# Shaping a minibinder against a PspA-associated domain

The starting design is a 63-residue helical minibinder that rests its first and third helices against a PspA-associated domain-containing protein. The target sequence may be just one domain of that protein.

Target: MIIRIMGEGQFDVENVDQDLLQKYDNQVEDAVNAGNEEAARTALKALHEYVTANGKAVADDYLGSSDVVIPFVDATLAEIAELLTGEGFIPDPA

Starting binder: SPSPFDLLLTLIERLERAGVSSERIIEIGERIFGEIAARVHDRSRLAIAYMRAFFIYIRRLAQ

The two are predicted to dock like this:
């Protein structure tokens, strides 16, 4: 799975802990659904840090598509909400 | 197959890293977006997410 982080690039997360990745994603969605901007920004930052620290950065000349788009680390609540799908950014496993 | 809207985001980010002015990136990006939108009719949840990401990017560049 390839994740695009706006402003950072694309990351391959095939080999990260998928349950933990989903936990970070769920925390963003929960905070947005509660209308809690501070919690949403904190959760978004944690998701960014997890992906960048544990994923593999994809080279800038990569022309394949990503499966997920995550907003800028400093996104507003409205910007985060525009990109959520009711299942967070990352689709739940089947 | 790669989404053209996702490839557009890649182009925008590469132009920004190359030091192209925000005004010029907006002009190029909006032109290419229009060409993609005229040809690509996919309105899946992911395609919509990339289109929304494009407009978030453009709004930030315009600030």
């Amino acid at each position: 799975m390839i994740i695009r982080i706006m402003g950072e690039g694309q990351f391959d997360v095939e080999n990260v802990d998928q349950d933990l990745l989903q936990k970070y994603d769920n925390q963003v969605e929960d905070a947005v659904n509660a209308g809690n901007e501070e919690a949403a920004r904190t959760a978004l930052k944690a998701l960014h840090e997890y992906v960048t620290a544990n994923g593999k950065a994809v080279a800038d000349d990569y022309l394949g598509s990503s499966d997920v788009v995550i907003p800028f680390v400093d996104a507003t609540l409205a910007e985060i909400a525009e990109l959520l799908t009711g299942e967070g950014f990352i689709p739940d496993p089947a | 197959s790669p989404s053209p809207f996702d490839l557009l985001l890649t182009l925008i980010e590469r132009l920004e890293r190359a030091g192209v002015s925000s005004e010029r990136i907006i002009e190029i990006g909006e032109r290419i977006f229009g060409e993609i939108a005229a040809r690509v009719h996919d309105r899946s949840r992911l395609a919509i997410a990339y289109m929304r990401a494009f407009f978030i990017y453009i709004r930030r560049l315009a600030q």

Binder helix 1 lies by the target's strand residue R4 and its loop from D61 to S66. Helix 3 covers a hydrophobic patch made of target M6, V69, F72 and L83, and reaches the acidic D74, E79 and E82 beside it.

All structures and binding outcomes here are predicted, not measured. Each round applies its swaps to the best design so far, called the reference.

## Round 1: A49R and Y57W

On binder helix 3, A49 only grazes target V69 and L83, while Y57 rests against M6 and F72. Which binds more strongly, the A49R and Y57W variant or the reference?

The variant is predicted to be stronger, and both swaps are kept. R49 hydrogen bonds to target T85 and the backbone of L83, L84, E87, G88 and F89, while W57 keeps the tyrosine's partners. Arginine suits the backbone carbonyls exposed where a helix ends, making it the likelier contributor, though neither swap is tested alone.

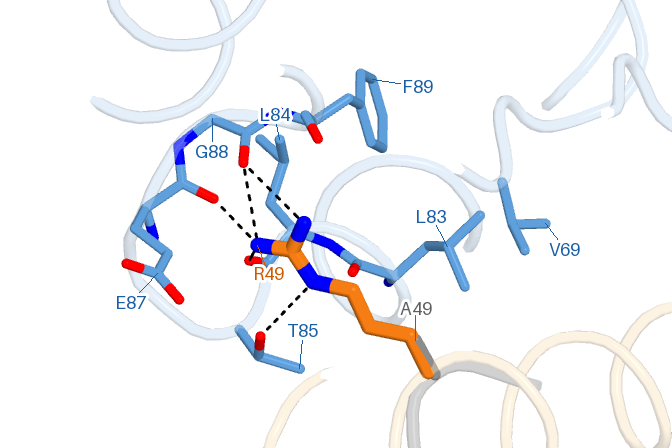
A49R beside target L83, L84, T85 and E87 to F89, with the old side chain gray, the new one orange and target residues blue. These views use one predicted model apiece and draw its polar contacts as dashes; only those that persist from model to model count as bonds in the text.

## Round 2: E13Y and I56K

Binder E13, on helix 1, forms a salt bridge with target R4 and bonds to the backbone of G9. I56, on helix 3, nestles among target M6, F72, E79, E82 and L83. Do E13Y and I56K improve affinity?

No, predicted affinity drops sharply, and the reference stays. The variant has no reliable placement on the target. Losing a salt bridge and pushing a charge into a largely hydrophobic site could each be responsible.

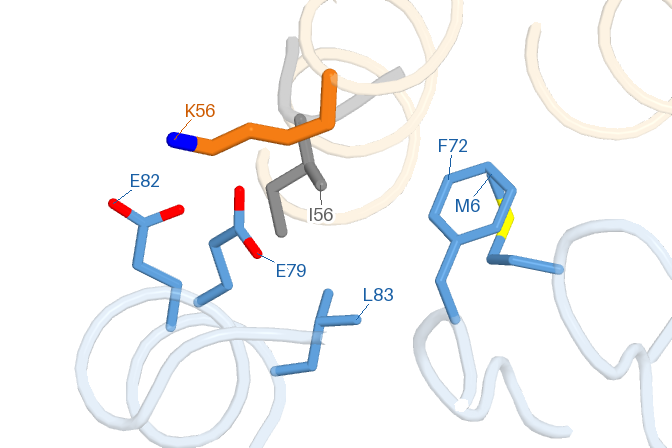
I56K with target M6, F72, E79, E82 and L83.

## Round 3: L9M and L46F

Binder L9, on helix 1, leans on target R4, and L46, on helix 3, leans on D67. Is the variant with L9M and L46F worse at binding?

Yes, it is predicted to be worse and is set aside. Both new side chains keep the same partners, so the contacts do not explain the decline.

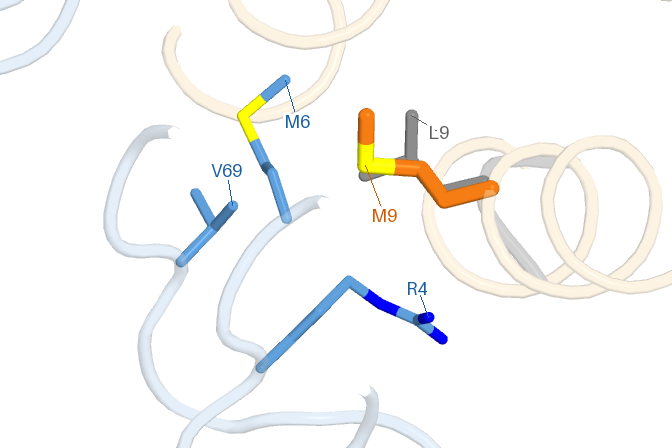
L9M with target R4, M6 and V69.

## Round 4: F55H

Binder F55 belongs to helix 3 but has no lasting contact with the target. Is binding enhanced by F55H?

No, predicted binding is essentially unaltered, and F55 stays. The histidine also remains clear of the target, which may be why the swap matters little.

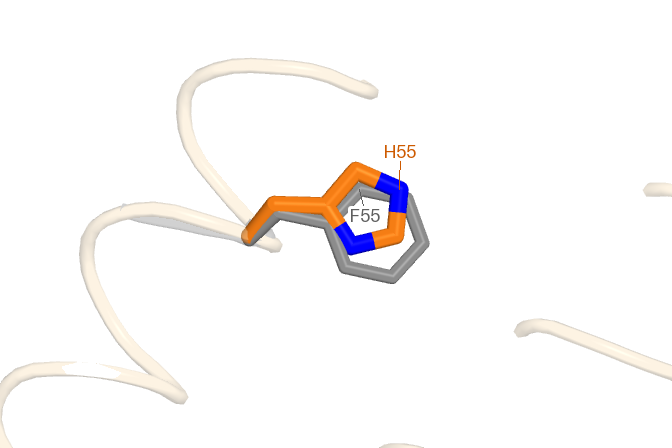
F55H, with no target residue close enough to draw.

## Round 5: E16V

Binder E16, on helix 1, does not engage the target. How would binding shift with E16V?

It is predicted to strengthen, and V16 joins the reference. The valine makes no lasting contact either, although binder E13 moves its backbone hydrogen bond from target G9 to G7, and W57 now touches G7. The effect is presumably indirect, perhaps a resettling of the helix or less negative charge near an acidic target.

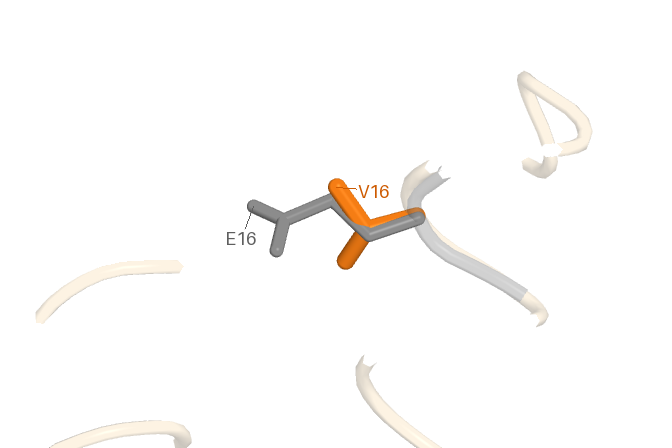
E16V, with no target residue within drawing range.

## Round 6: Y50W and I56L

On binder helix 3, Y50 hydrogen bonds to the backbone of target S66 and rests on V69, while I56 occupies the site between M6, F72, E79, E82 and L83. Is binding preserved with Y50W and I56L?

No, predicted binding is reduced, so neither is kept. W50 touches target S66, V68 and V69 but lacks the hydrogen bond, and L56 loses E82 and L83. Tryptophan's bulk or leucine's different branching may spoil the fit.

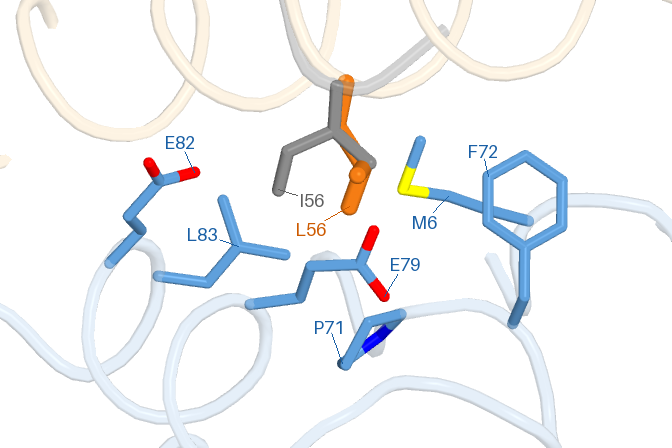
I56L among target M6, P71, F72, E79, E82 and L83.

## Round 7: L46D and Y50L

Binder L46 lies against target D67, and Y50, a turn further along helix 3, meets S66 and V69. How does the variant with L46D and Y50L rank against the reference?

They look equivalent in prediction, and the reference is retained. D46 leaves the target and L50 only skims V69. Those contacts seem dispensable, unless one swap offsets the other.

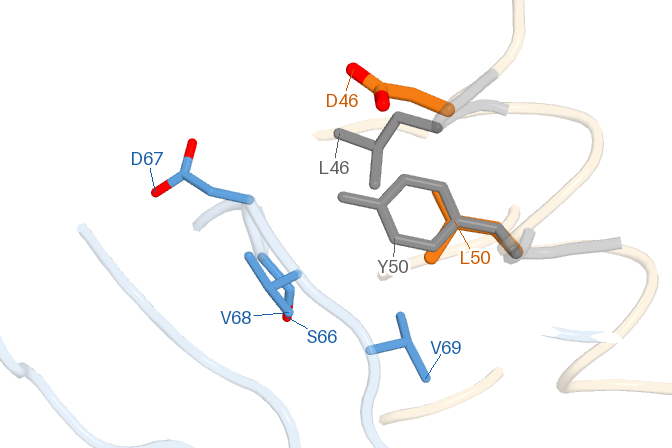
Y50L and L46D beside target S66, D67, V68 and V69.

## Round 8: L9Y and R60E

Binder L9 adjoins target R4. R60, late in helix 3, lies against target F72, bonds to the backbone of D74 and forms salt bridges with D74 and E79. Do L9Y and R60E raise affinity?

No, predicted affinity falls steeply, and both are discarded. No dependable bound arrangement emerges. A glutamate facing D74 and E79 would turn attraction into repulsion, though the bulky tyrosine may share the blame.

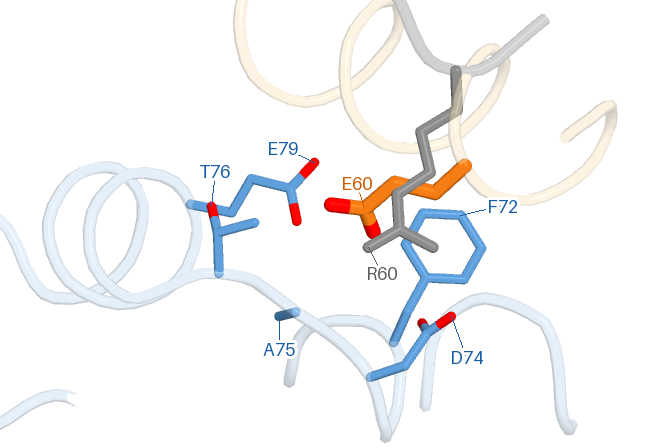
R60E laid onto the earlier design's pose, with target F72, D74, A75, T76 and E79.

## Round 9: L7M

Binder L7, on helix 1, touches L63 in a target loop. Does L7M make binding worse?

No, the prediction is equivalent, and L7 remains. Methionine loses the L63 contact at no apparent cost, suggesting that it contributes little.

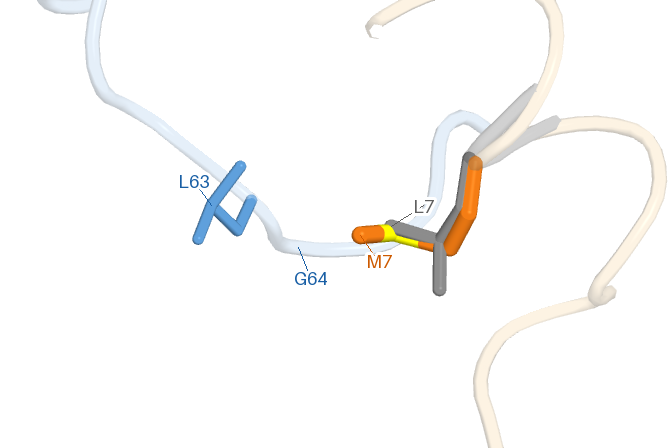
L7M near target L63 and G64.

## Round 10: L9D

Binder L9 sits against target R4. Is binding enhanced by L9D?

No, predicted binding is greatly diminished, and leucine stays. The variant cannot be positioned with any confidence, even though aspartate might seem a natural partner for arginine. With methionine and tyrosine also appearing in losing variants, the position probably needs leucine's shape as well as its hydrophobicity.

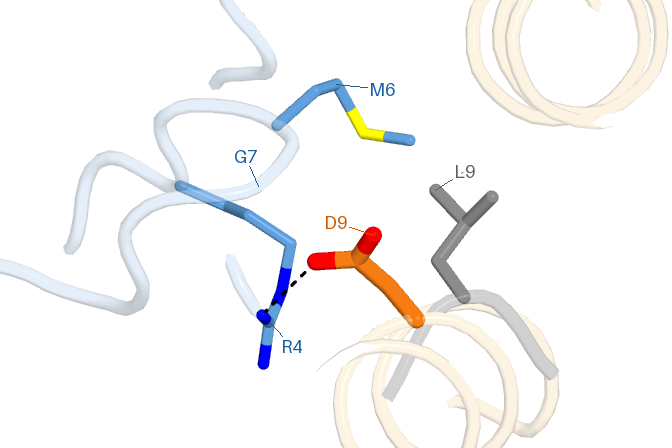
L9D with target R4, M6 and G7.

## Round 11: D6W and R52I

Binder D6, on helix 1, forms a salt bridge with target R4 and hydrogen bonds to R4 and S66. R52, on helix 3, bonds to the backbone of target E82 and touches T85. How would binding shift with D6W and R52I?

It would likely weaken, by prediction, so the reference stands. W6 spreads over target R4, Q10 and G64 to S66, bonding to the G64 backbone, while I52 touches E82 and L83. The broader coverage apparently cannot replace the lost salt bridge and hydrogen bonds.

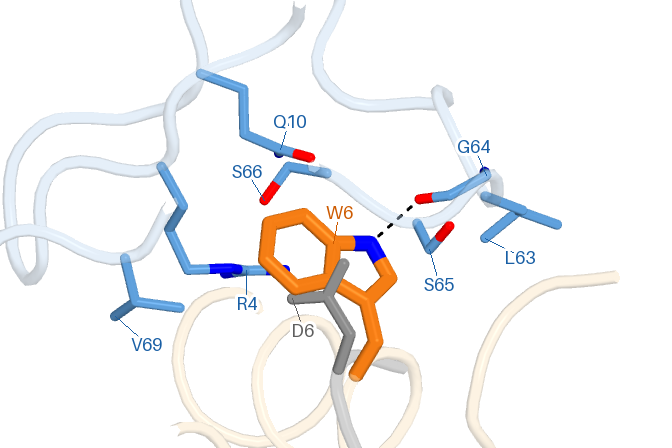
D6W with target R4, Q10, L63 to S66 and V69.

## Round 12: F33Y and L46E

Binder F33, on helix 2, has no regular partner on the target, while L46 rests against target D67. Is binding preserved with F33Y and L46E?

It is predicted to be preserved and improved, and both swaps carry forward. Y33 stays off the target, E46 only brushes D67, and binder Y50 gains a hydrogen bond to the backbone of target V68. Position 46 may simply favor a polar side chain, consistent with the phenylalanine and aspartate variants, but the contacts cannot say which swap helps.

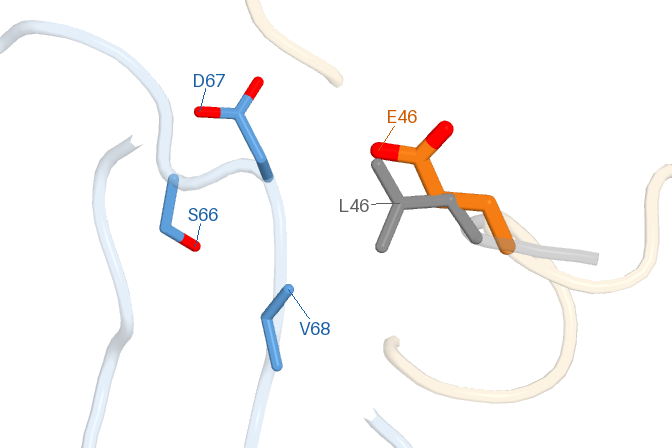
L46E beside target S66, D67 and V68.

## Round 13: L7S and R14E

On binder helix 1, L7 now only skims target L63 and G64, while R14 bonds to the backbone of D60 and D61. Which binds more strongly, the L7S and R14E variant or the reference?

Neither has a predicted edge, so the reference holds. S7 is out of contact and E14 just grazes target D60 and L63, while binder R17 comes to touch D60. This margin of the interface seems to tolerate even a charge reversal.

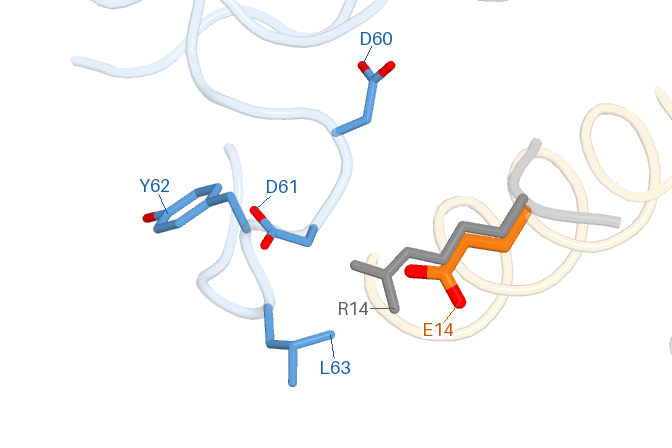
R14E near target D60, D61, Y62 and L63.

## Round 14: R45L and R59E

On binder helix 3, R45 touches target T85 and forms a salt bridge with E87, while R59 forms one with E82. Do R45L and R59E improve affinity?

No, predicted affinity drops, and both arginines stay. L45 loses touch with the target, E59 lands near the like-charged E79, and binder R49 gives up its bonds to L83 and L84. This acidic flank appears to want positive partners, though the two effects cannot be separated.

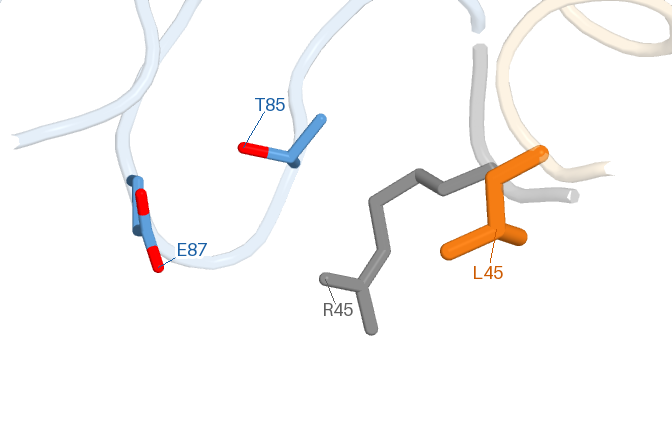
R45L with target T85 and E87.

## Round 15: S3N and L7Q

Binder S3, in the loop before helix 1, lightly touches target S65, as L7 does L63 and G64. Is the variant with S3N and L7Q worse at binding?

No, it is predicted to be better and becomes the reference. N3 makes a backbone hydrogen bond to target S65, while Q7 merely brushes L63. The new bond may steady this end of the binder, but the gain belongs to the pair.

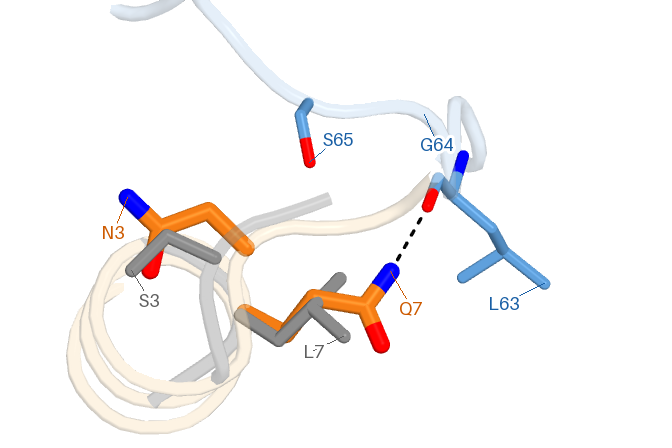
L7Q and S3N beside target L63, G64 and S65.

## Round 16: S22N

Binder S22, on helix 2, stays clear of the target. Is binding enhanced by S22N?

No, the prediction is essentially unchanged, and serine is retained. Asparagine finds no partner either, as expected for a mild polar swap outside the interface.

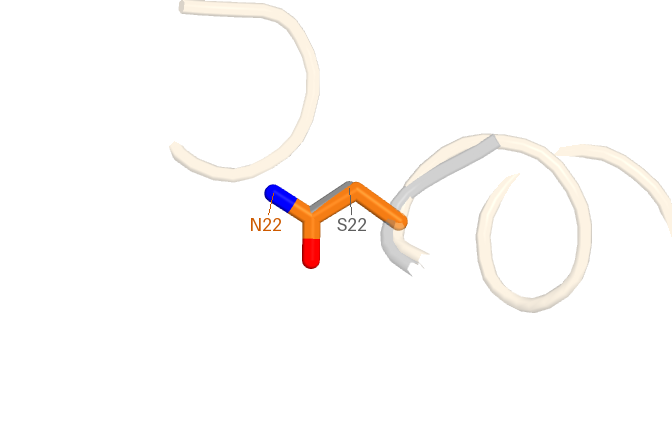
S22N, with no target residue near enough to show.

## Round 17: G34S and A37M

Binder G34 and A37, both on helix 2, make no sustained contact with the target. How would binding shift with G34S and A37M?

Predicted binding does not appreciably shift, and neither is adopted. The larger side chains still do not engage the target, which probably explains the indifference.

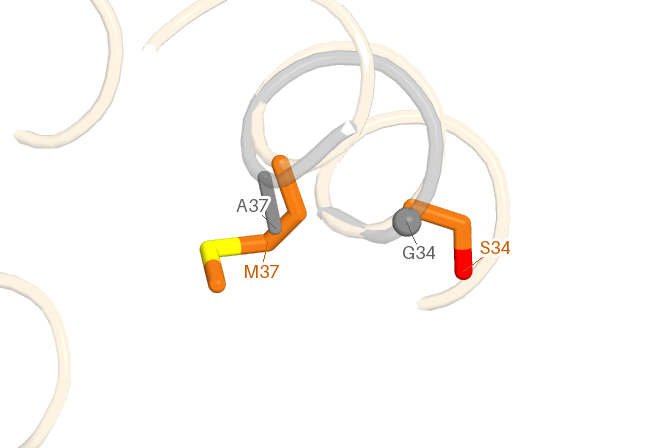
G34S and A37M, with no target residue close enough to draw.

## What the target wants

The best design is the reference from round 15, carrying S3N, L7Q, E16V, F33Y, L46E, A49R and Y57W. It is predicted to bind far better than the start, with a confidently modelled interface.

Final binder: SPNPFDQLLTLIERLVRAGVSSERIIEIGERIYGEIAARVHDRSREAIRYMRAFFIWIRRLAQ

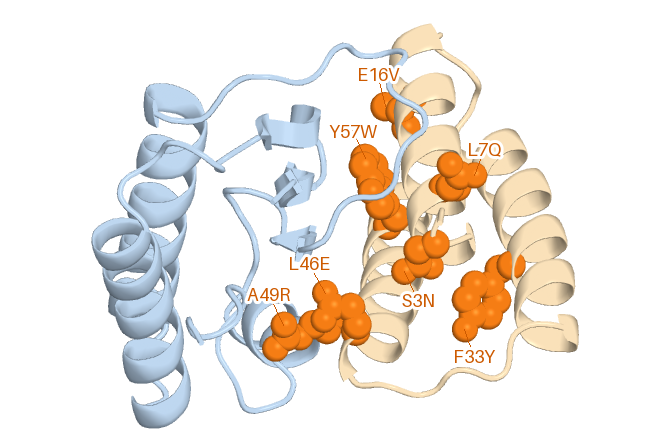
The whole final complex, with the target pale blue, the binder pale orange and side chains that differ from the start as orange spheres.

On binder helix 3, the predictions favor hydrophobic A53, I56 and W57 over the target's patch around M6, ringed by arginines. R45, R59 and R60 pair with target acids, while R49 and R52 bond to the target backbone. Y50 bonds to target S66 and V68, although a variant with leucine there holds level.

At the binder's other contact site, they favor acidic D6 and E13 around target R4, with T10 bonding to it, leucine at position 9, and N3 beside target S65. Binder positions 7, 14 and 46 accept varied side chains, and positions off the interface, such as 16, can still matter.

The predictions argue most directly against aspartate at binder position 9. Paired swaps also warn against acids at 59 or 60, lysine or leucine at 56, and trading the charged residues at 6, 13, 45 and 52 for hydrophobic or aromatic ones.